Student: What surface does this nanobody cover on its target, a core-binding (CB) domain-containing protein from Pseudonocardia?

Target: MNITGTTLGPFVAWLVTRERDEQTRRRHRMVVEHYLVWCRTERVPRHERRARYLAVPPGGITGDHAAEALERFDEFRRIQALTEVADR

Starting nanobody: EVQLQASGGGLVQAGGSLRLSCAASRSIFSDNVMGWYRQAPGKQRELVASIFSYGLTYYPDSVKGRFAISRDNAENTVYLQMNSLKPEDTAVYYCNTVGLLGPDFWGQGTQVTVSS

The two are predicted to dock like this:
């Protein structure tokens, strides 16, 4: 079972190549983790999730910082989707 | 190998407390989001607590203020403290490693039964 491919480990590793500032990387990881967990528990239609999350980001995170993190995550997901190998 | 072992369930009266434990292998515990879910008969499995890799916790409104998740990184163990239990909390409780980019990894569940 390949646990590494289903966690945020690959996103964090990829982020090192895109963002040199460690505090910014930690903030991005924190937001993305929170967003994905939030998505599992809220009954928000898929197409409204991003907008609703950004309207009420977690404490200590501005809407701009949350939007920035989710944009980095979207970029990562697009790249991963293009290179994703089917379940072996 | 993925190994998750939930324990600590049982029968408890309404208003009571119970503490669940979930031991995991280091490979599936370290730096991952850990979660507790429950599934009552006839219902879909639902999240009741998460603890982030950086220690922040999250709870849905149904258990907020009553349940507390914590982790012991030295023992690769996550806990769920359940207080002020209600009959609607009756379910099989599962711990998992939250697979944010893919499927979750699950262990066996532990039964919690809350009587009036």

Tutor: A mostly helical patch mixing charged, polar and hydrophobic side chains. Structures and outcomes here are all computed, with nothing measured. Numbering runs sequentially along each chain, without an antibody scheme. Every swap is in the binder and is compared with the baseline, the best design so far.

Student: Does p.Gly99Lys, in CDR3, help or hurt?

Tutor: It hurts, by prediction. Neither the starting design nor this variant has a reliable placement on the target, so contacts can't explain why.

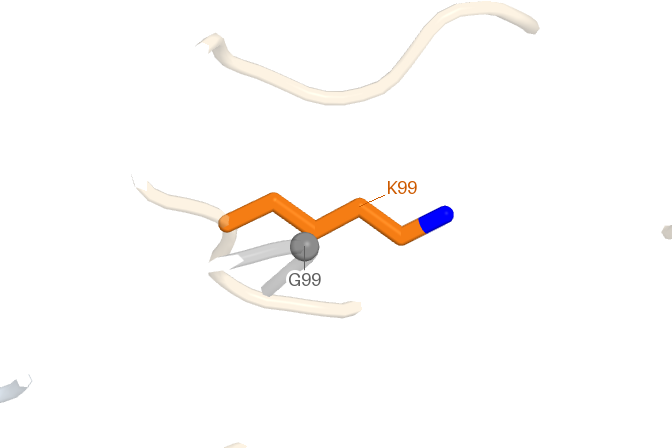
The p.Gly99Lys swap, with the old binder laid onto the new pose and no target residue near enough to draw; close-ups show old side chains gray, new ones orange and target residues blue. The close-ups each come from a single predicted structure, whose polar contacts are dashed; the discussion ignores those that don't recur across predictions.

Student: Is the binder improved by p.Phe52Thr, in CDR2?

Tutor: It appears so in the model. A credible pose emerges, with Thr52 against the target's Glu33 and His34. Perhaps this small polar side chain fits where a ring cannot. It becomes the baseline.

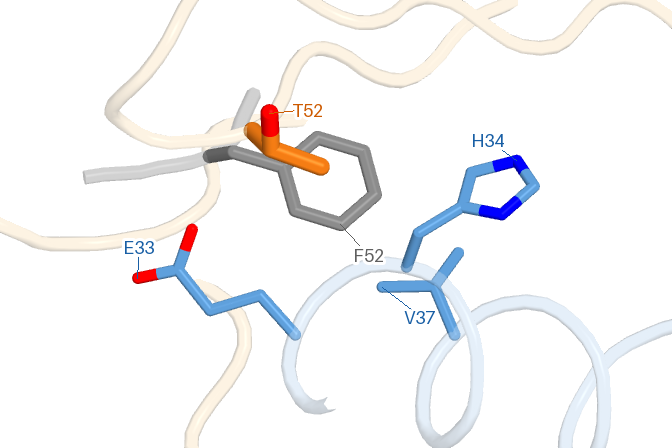
The p.Phe52Thr swap beside target Glu33, His34 and Val37.

Student: With p.Gly99Asp, is binding tightened or loosened?

Tutor: Greatly loosened, by the look of the prediction. Gly99 only grazes target Thr6, Thr7 and Arg40, and with aspartate the pose becomes uncertain. This arrangement may lack room for it.

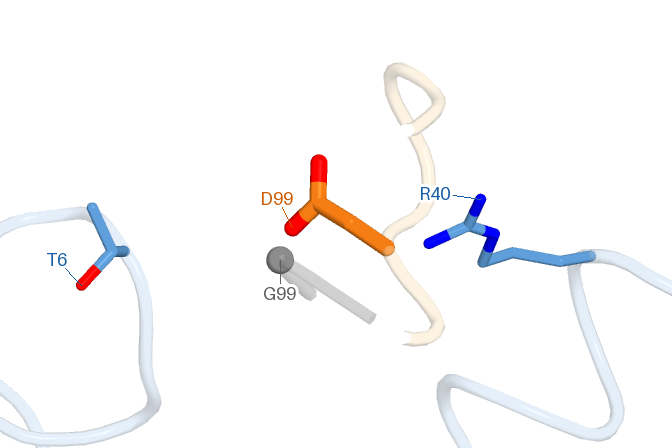
The p.Gly99Asp variant laid onto the earlier pose, near target Thr6 and Arg40.

Student: Do p.Val98Ile and p.Asp104Ser, both in CDR3, help or hurt?

Tutor: They are predicted to hurt. In the baseline, Val98 rests on target Arg40 and Asp104 forms a salt bridge with it; the variant has no dependable pose. Losing that charge pair could matter, but the swaps aren't separated.

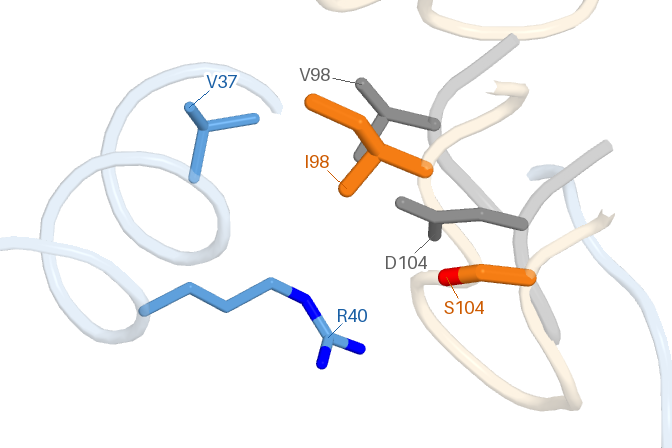
The p.Val98Ile and p.Asp104Ser swaps near target Val37 and Arg40.

Student: Is the binder improved by p.Phe105Met?

Tutor: It appears not; predicted binding worsens and the placement turns doubtful. Phe105, in CDR3, has no consistent target contact, so the interface offers no explanation.

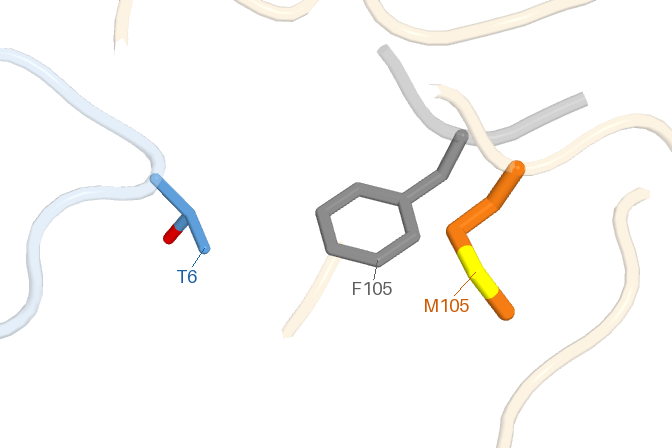
The p.Phe105Met variant laid onto the earlier pose, near target Thr6.

Student: Does p.Ser53Asn, in CDR2, tighten or loosen binding?

Tutor: It loosens it, in the model. Ser53 hydrogen-bonds to target Glu33 through both side chain and backbone. Asparagine, which gives no trustworthy pose, may be too long for that geometry.

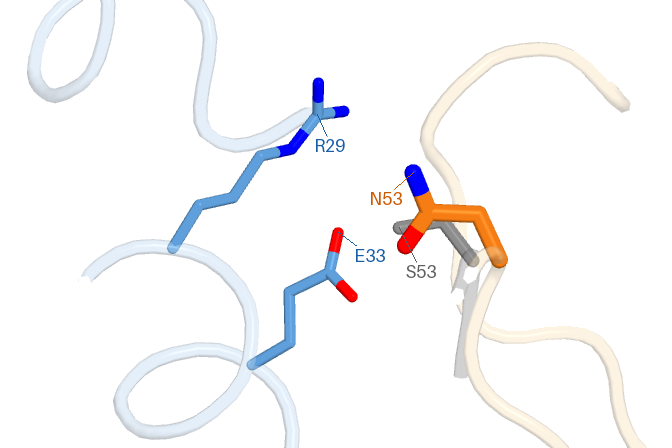
The p.Ser53Asn variant laid onto the earlier pose, near target Arg29 and Glu33.

Student: Does p.Val98Glu help or hurt?

Tutor: It hurts badly, by prediction, leaving the pose unresolved. Glutamate might seem a natural partner for target Arg40, but valine's contact there is packing, which a charged group probably replaces poorly.

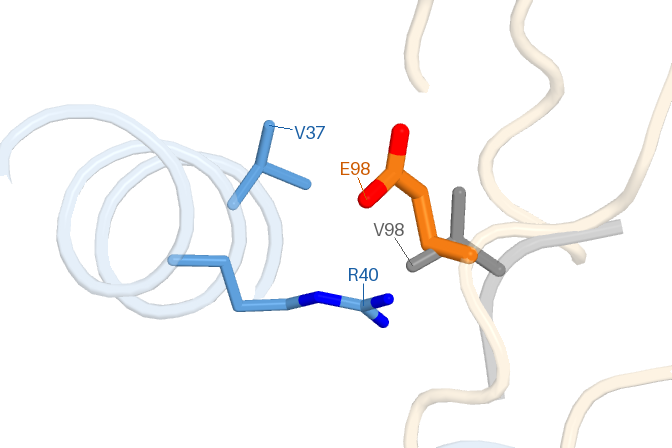
The p.Val98Glu variant laid onto the earlier pose, near target Val37 and Arg40.

Student: Is the binder improved by p.Asp31Asn, p.Tyr58Asn and p.Val98Ile together?

Tutor: It appears so, computationally, and all three carry forward. In CDR2, Tyr58's contacts with target Thr41 and Glu42 give way to Asn58 hydrogen-bonding with His34 and lying against Trp38. Ile98 adds target Val37 to its Arg40 packing, plausibly through its extra carbon. In CDR1, position 31 gives up a backbone hydrogen bond to target Arg29 for glancing contacts, and binder Tyr54 leaves Arg26. No single swap can take the credit.

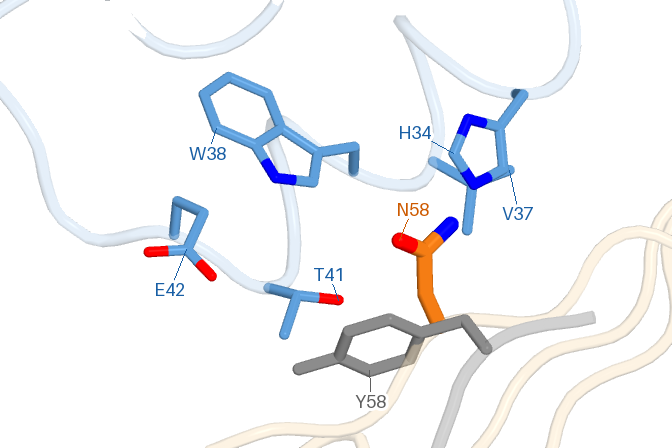
The p.Tyr58Asn swap among target His34, Val37, Trp38, Thr41 and Glu42.

Student: With p.Val33Ala, in CDR1, is binding tightened or loosened?

Tutor: Tightened, going by the prediction. Valine packs against target Glu33 and Val37, whereas alanine makes a backbone hydrogen bond to Glu33. Less bulk may let the backbone approach. Ala33 joins the baseline.

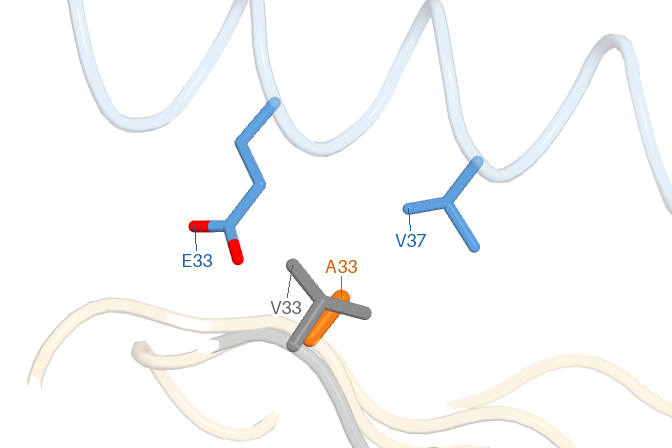
The p.Val33Ala swap beside target Glu33 and Val37.

Student: Do p.Ser53Arg, p.Tyr54Phe and p.Gly99His help or hurt?

Tutor: The model says they hurt severely, and no convincing pose remains. In the baseline, Ser53 hydrogen-bonds to target Arg29 and Glu33, Tyr54 lies on Arg29 and Met30, and Gly99's backbone bonds to Arg40. Arginine could crowd the serine's site and repel Arg29, though any of the three may contribute.

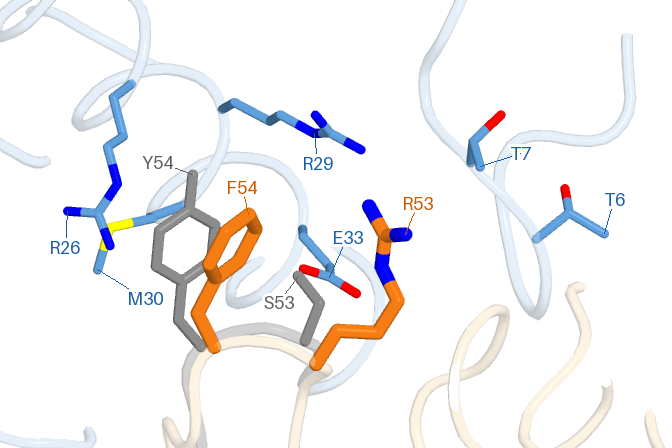
The p.Tyr54Phe and p.Ser53Arg swaps near target Arg26, Arg29, Met30 and Glu33.

Student: Is the binder improved by p.Asn31Tyr with p.Ile98Tyr?

Tutor: It appears not; predicted binding worsens sharply. The baseline has Asn31's backbone bonded to target Arg29 and Ile98 against Val37 and Arg40, but the variant can't be placed with confidence. One or both rings may be too large.

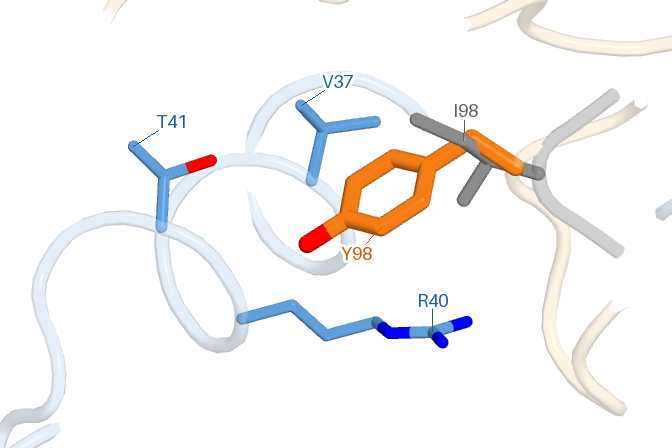
The p.Ile98Tyr swap near target Val37, Arg40 and Thr41.

Student: With p.Ala33Lys, p.Ser50Met and p.Thr52Lys, is binding tighter or looser?

Tutor: Far looser, as modelled, with no settled pose. Ala33 and Thr52 sit right against target Glu33, and CDR2's Ser50 brushes Val37 and Thr41. Three long side chains probably overfill this space, despite lysine's attraction to glutamate.

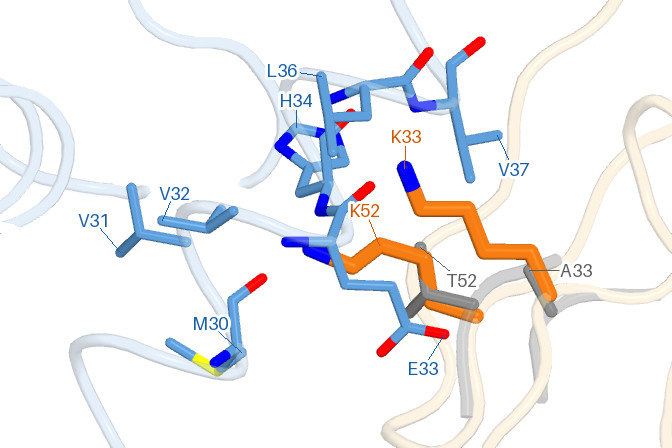
The variant with p.Thr52Lys and p.Ala33Lys laid onto the earlier pose, near target Met30, Glu33, His34 and Val37.

Student: Do p.Asn31Asp and p.Ser53Phe help or hurt?

Tutor: They hurt, according to the prediction. Position 31 trades its backbone bond to target Arg29 for packing on Thr7. Phe53 keeps the backbone bond to Glu33 but has no hydroxyl for Arg29 and Glu33. Binder Leu100 gains a backbone bond with target Thr6, apparently too little compensation.

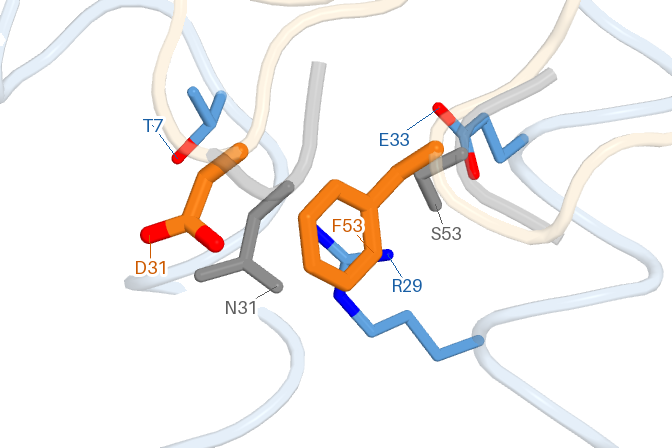
The p.Ser53Phe and p.Asn31Asp swaps near target Thr7, Arg29 and Glu33.

Student: Is the current baseline improved by p.Gly99Asp?

Tutor: It appears so in the model, and the swap is kept. The pose shifts: Asp99 retains glycine's backbone bond to target Arg40, packs against Met1 and Asn2, and hydrogen-bonds to Met1's backbone. Binder Asn31 gains a bond to target Thr4, and Asn32 to Asn2 and Thr4, while Leu100 leaves Leu8, Glu33 and Leu36. This swap fared badly earlier, so the intervening changes presumably make the new fit accessible.

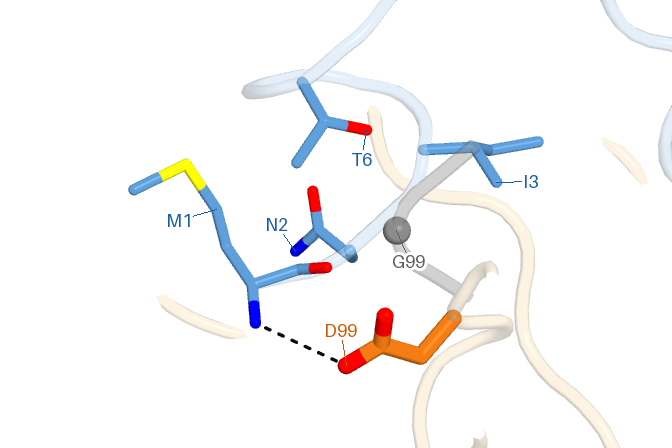
The p.Gly99Asp swap beside target Met1, Asn2, Ile3 and Thr6.

Student: With p.Asp99Asn and p.Asp104Ser, is binding tightened or loosened?

Tutor: Tightened, by the look of the model, so both stay. Asn99 loses the hydrogen bond to target Met1 but keeps the packing and the Arg40 bond. Position 104 has no lasting contact either way, so serine now costs no salt bridge. Binder Ala33 regains its bond to target Glu33, while Tyr59 loses one to Glu42. These contacts don't clearly explain the gain.

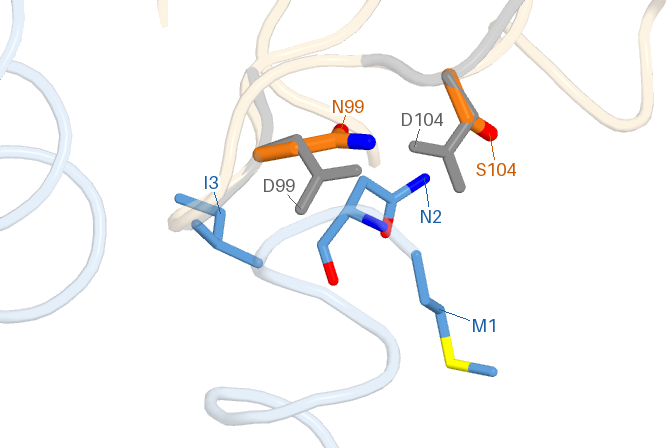
The p.Asp99Asn and p.Asp104Ser swaps, with target Met1, Asn2 and Ile3.

Student: Do p.Thr57Tyr, p.Ile98Leu and p.Asn99Ile help or hurt?

Tutor: They are predicted to hurt a great deal. Position 57, in CDR2, just skims target His34 either way. Leu98 still meets Val37 but loses the backbone pairing with target Ile3, and Ile99 leaves Met1 and Asn2, only grazing Arg40. Binder Leu56 gains contact with target Met30, while Ser50 stops packing on Thr41. The loss of CDR3's hold is the likeliest cause.

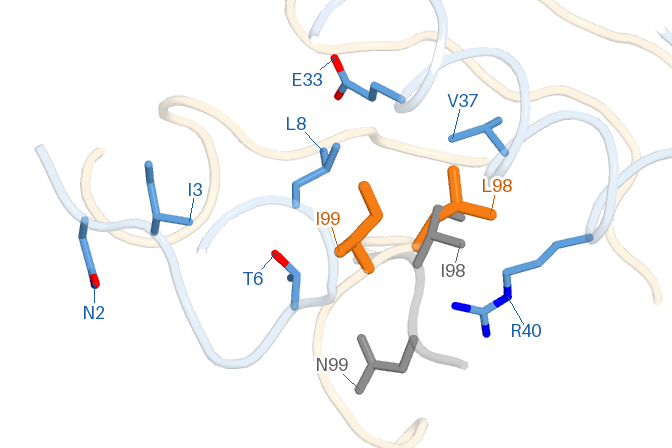
The p.Asn99Ile and p.Ile98Leu swaps near target Asn2, Ile3, Val37 and Arg40.

Student: Is the binder improved by p.Ser53Thr?

Tutor: It appears not; computed binding worsens. Threonine keeps serine's bonds to target Arg29 and Glu33 and adds packing on Glu33. However, binder Asn31 and Ala33 lose their backbone bonds to those residues, and Thr97 leaves target Asn2. The extra methyl may nudge neighbouring loops away.

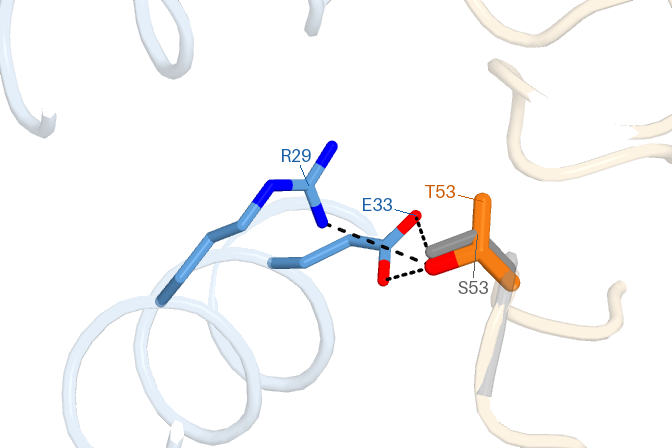
The p.Ser53Thr swap beside target Arg29 and Glu33.

Student: Which design comes out best?

Tutor: The baseline carrying p.Asp31Asn, p.Val33Ala, p.Phe52Thr, p.Tyr58Asn, p.Val98Ile, p.Gly99Asn and p.Asp104Ser. It is predicted to bind far better than the start, with a confidently modelled interface.

Best design: EVQLQASGGGLVQAGGSLRLSCAASRSIFSNNAMGWYRQAPGKQRELVASITSYGLTNYPDSVKGRFAISRDNAENTVYLQMNSLKPEDTAVYYCNTINLLGPSFWGQGTQVTVSS

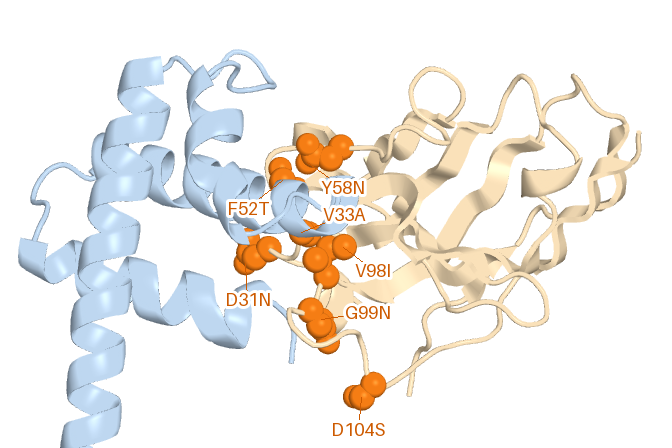
The final complex, with the target pale blue, the binder pale orange and side chains that differ from the start as orange spheres.

Student: So what does this target want from a binder?

Tutor: The predictions favor small residues around target Arg29, Glu33 and His34: alanine at binder position 33, threonine at 52 and especially serine at 53. Asn58 supplies a short polar partner for target His34 and Trp38.

At the start of the target chain, they favor hydrogen bonds from binder Asn31 and Asn32, isoleucine at 98 linking target Ile3 and Val37, and asparagine or aspartate at 99 once the other loops allow it. The backbones of binder 99 and 100 hold target Arg40. Framework Glu46 and Lys64 pair with target Arg43 and Glu42, though no step tests them.

They disfavor bulk near target Glu33, a charged or aromatic residue at binder 98, and adding a charge merely because its opposite lies nearby. Several of these preferences rest on grouped swaps, so they remain tentative.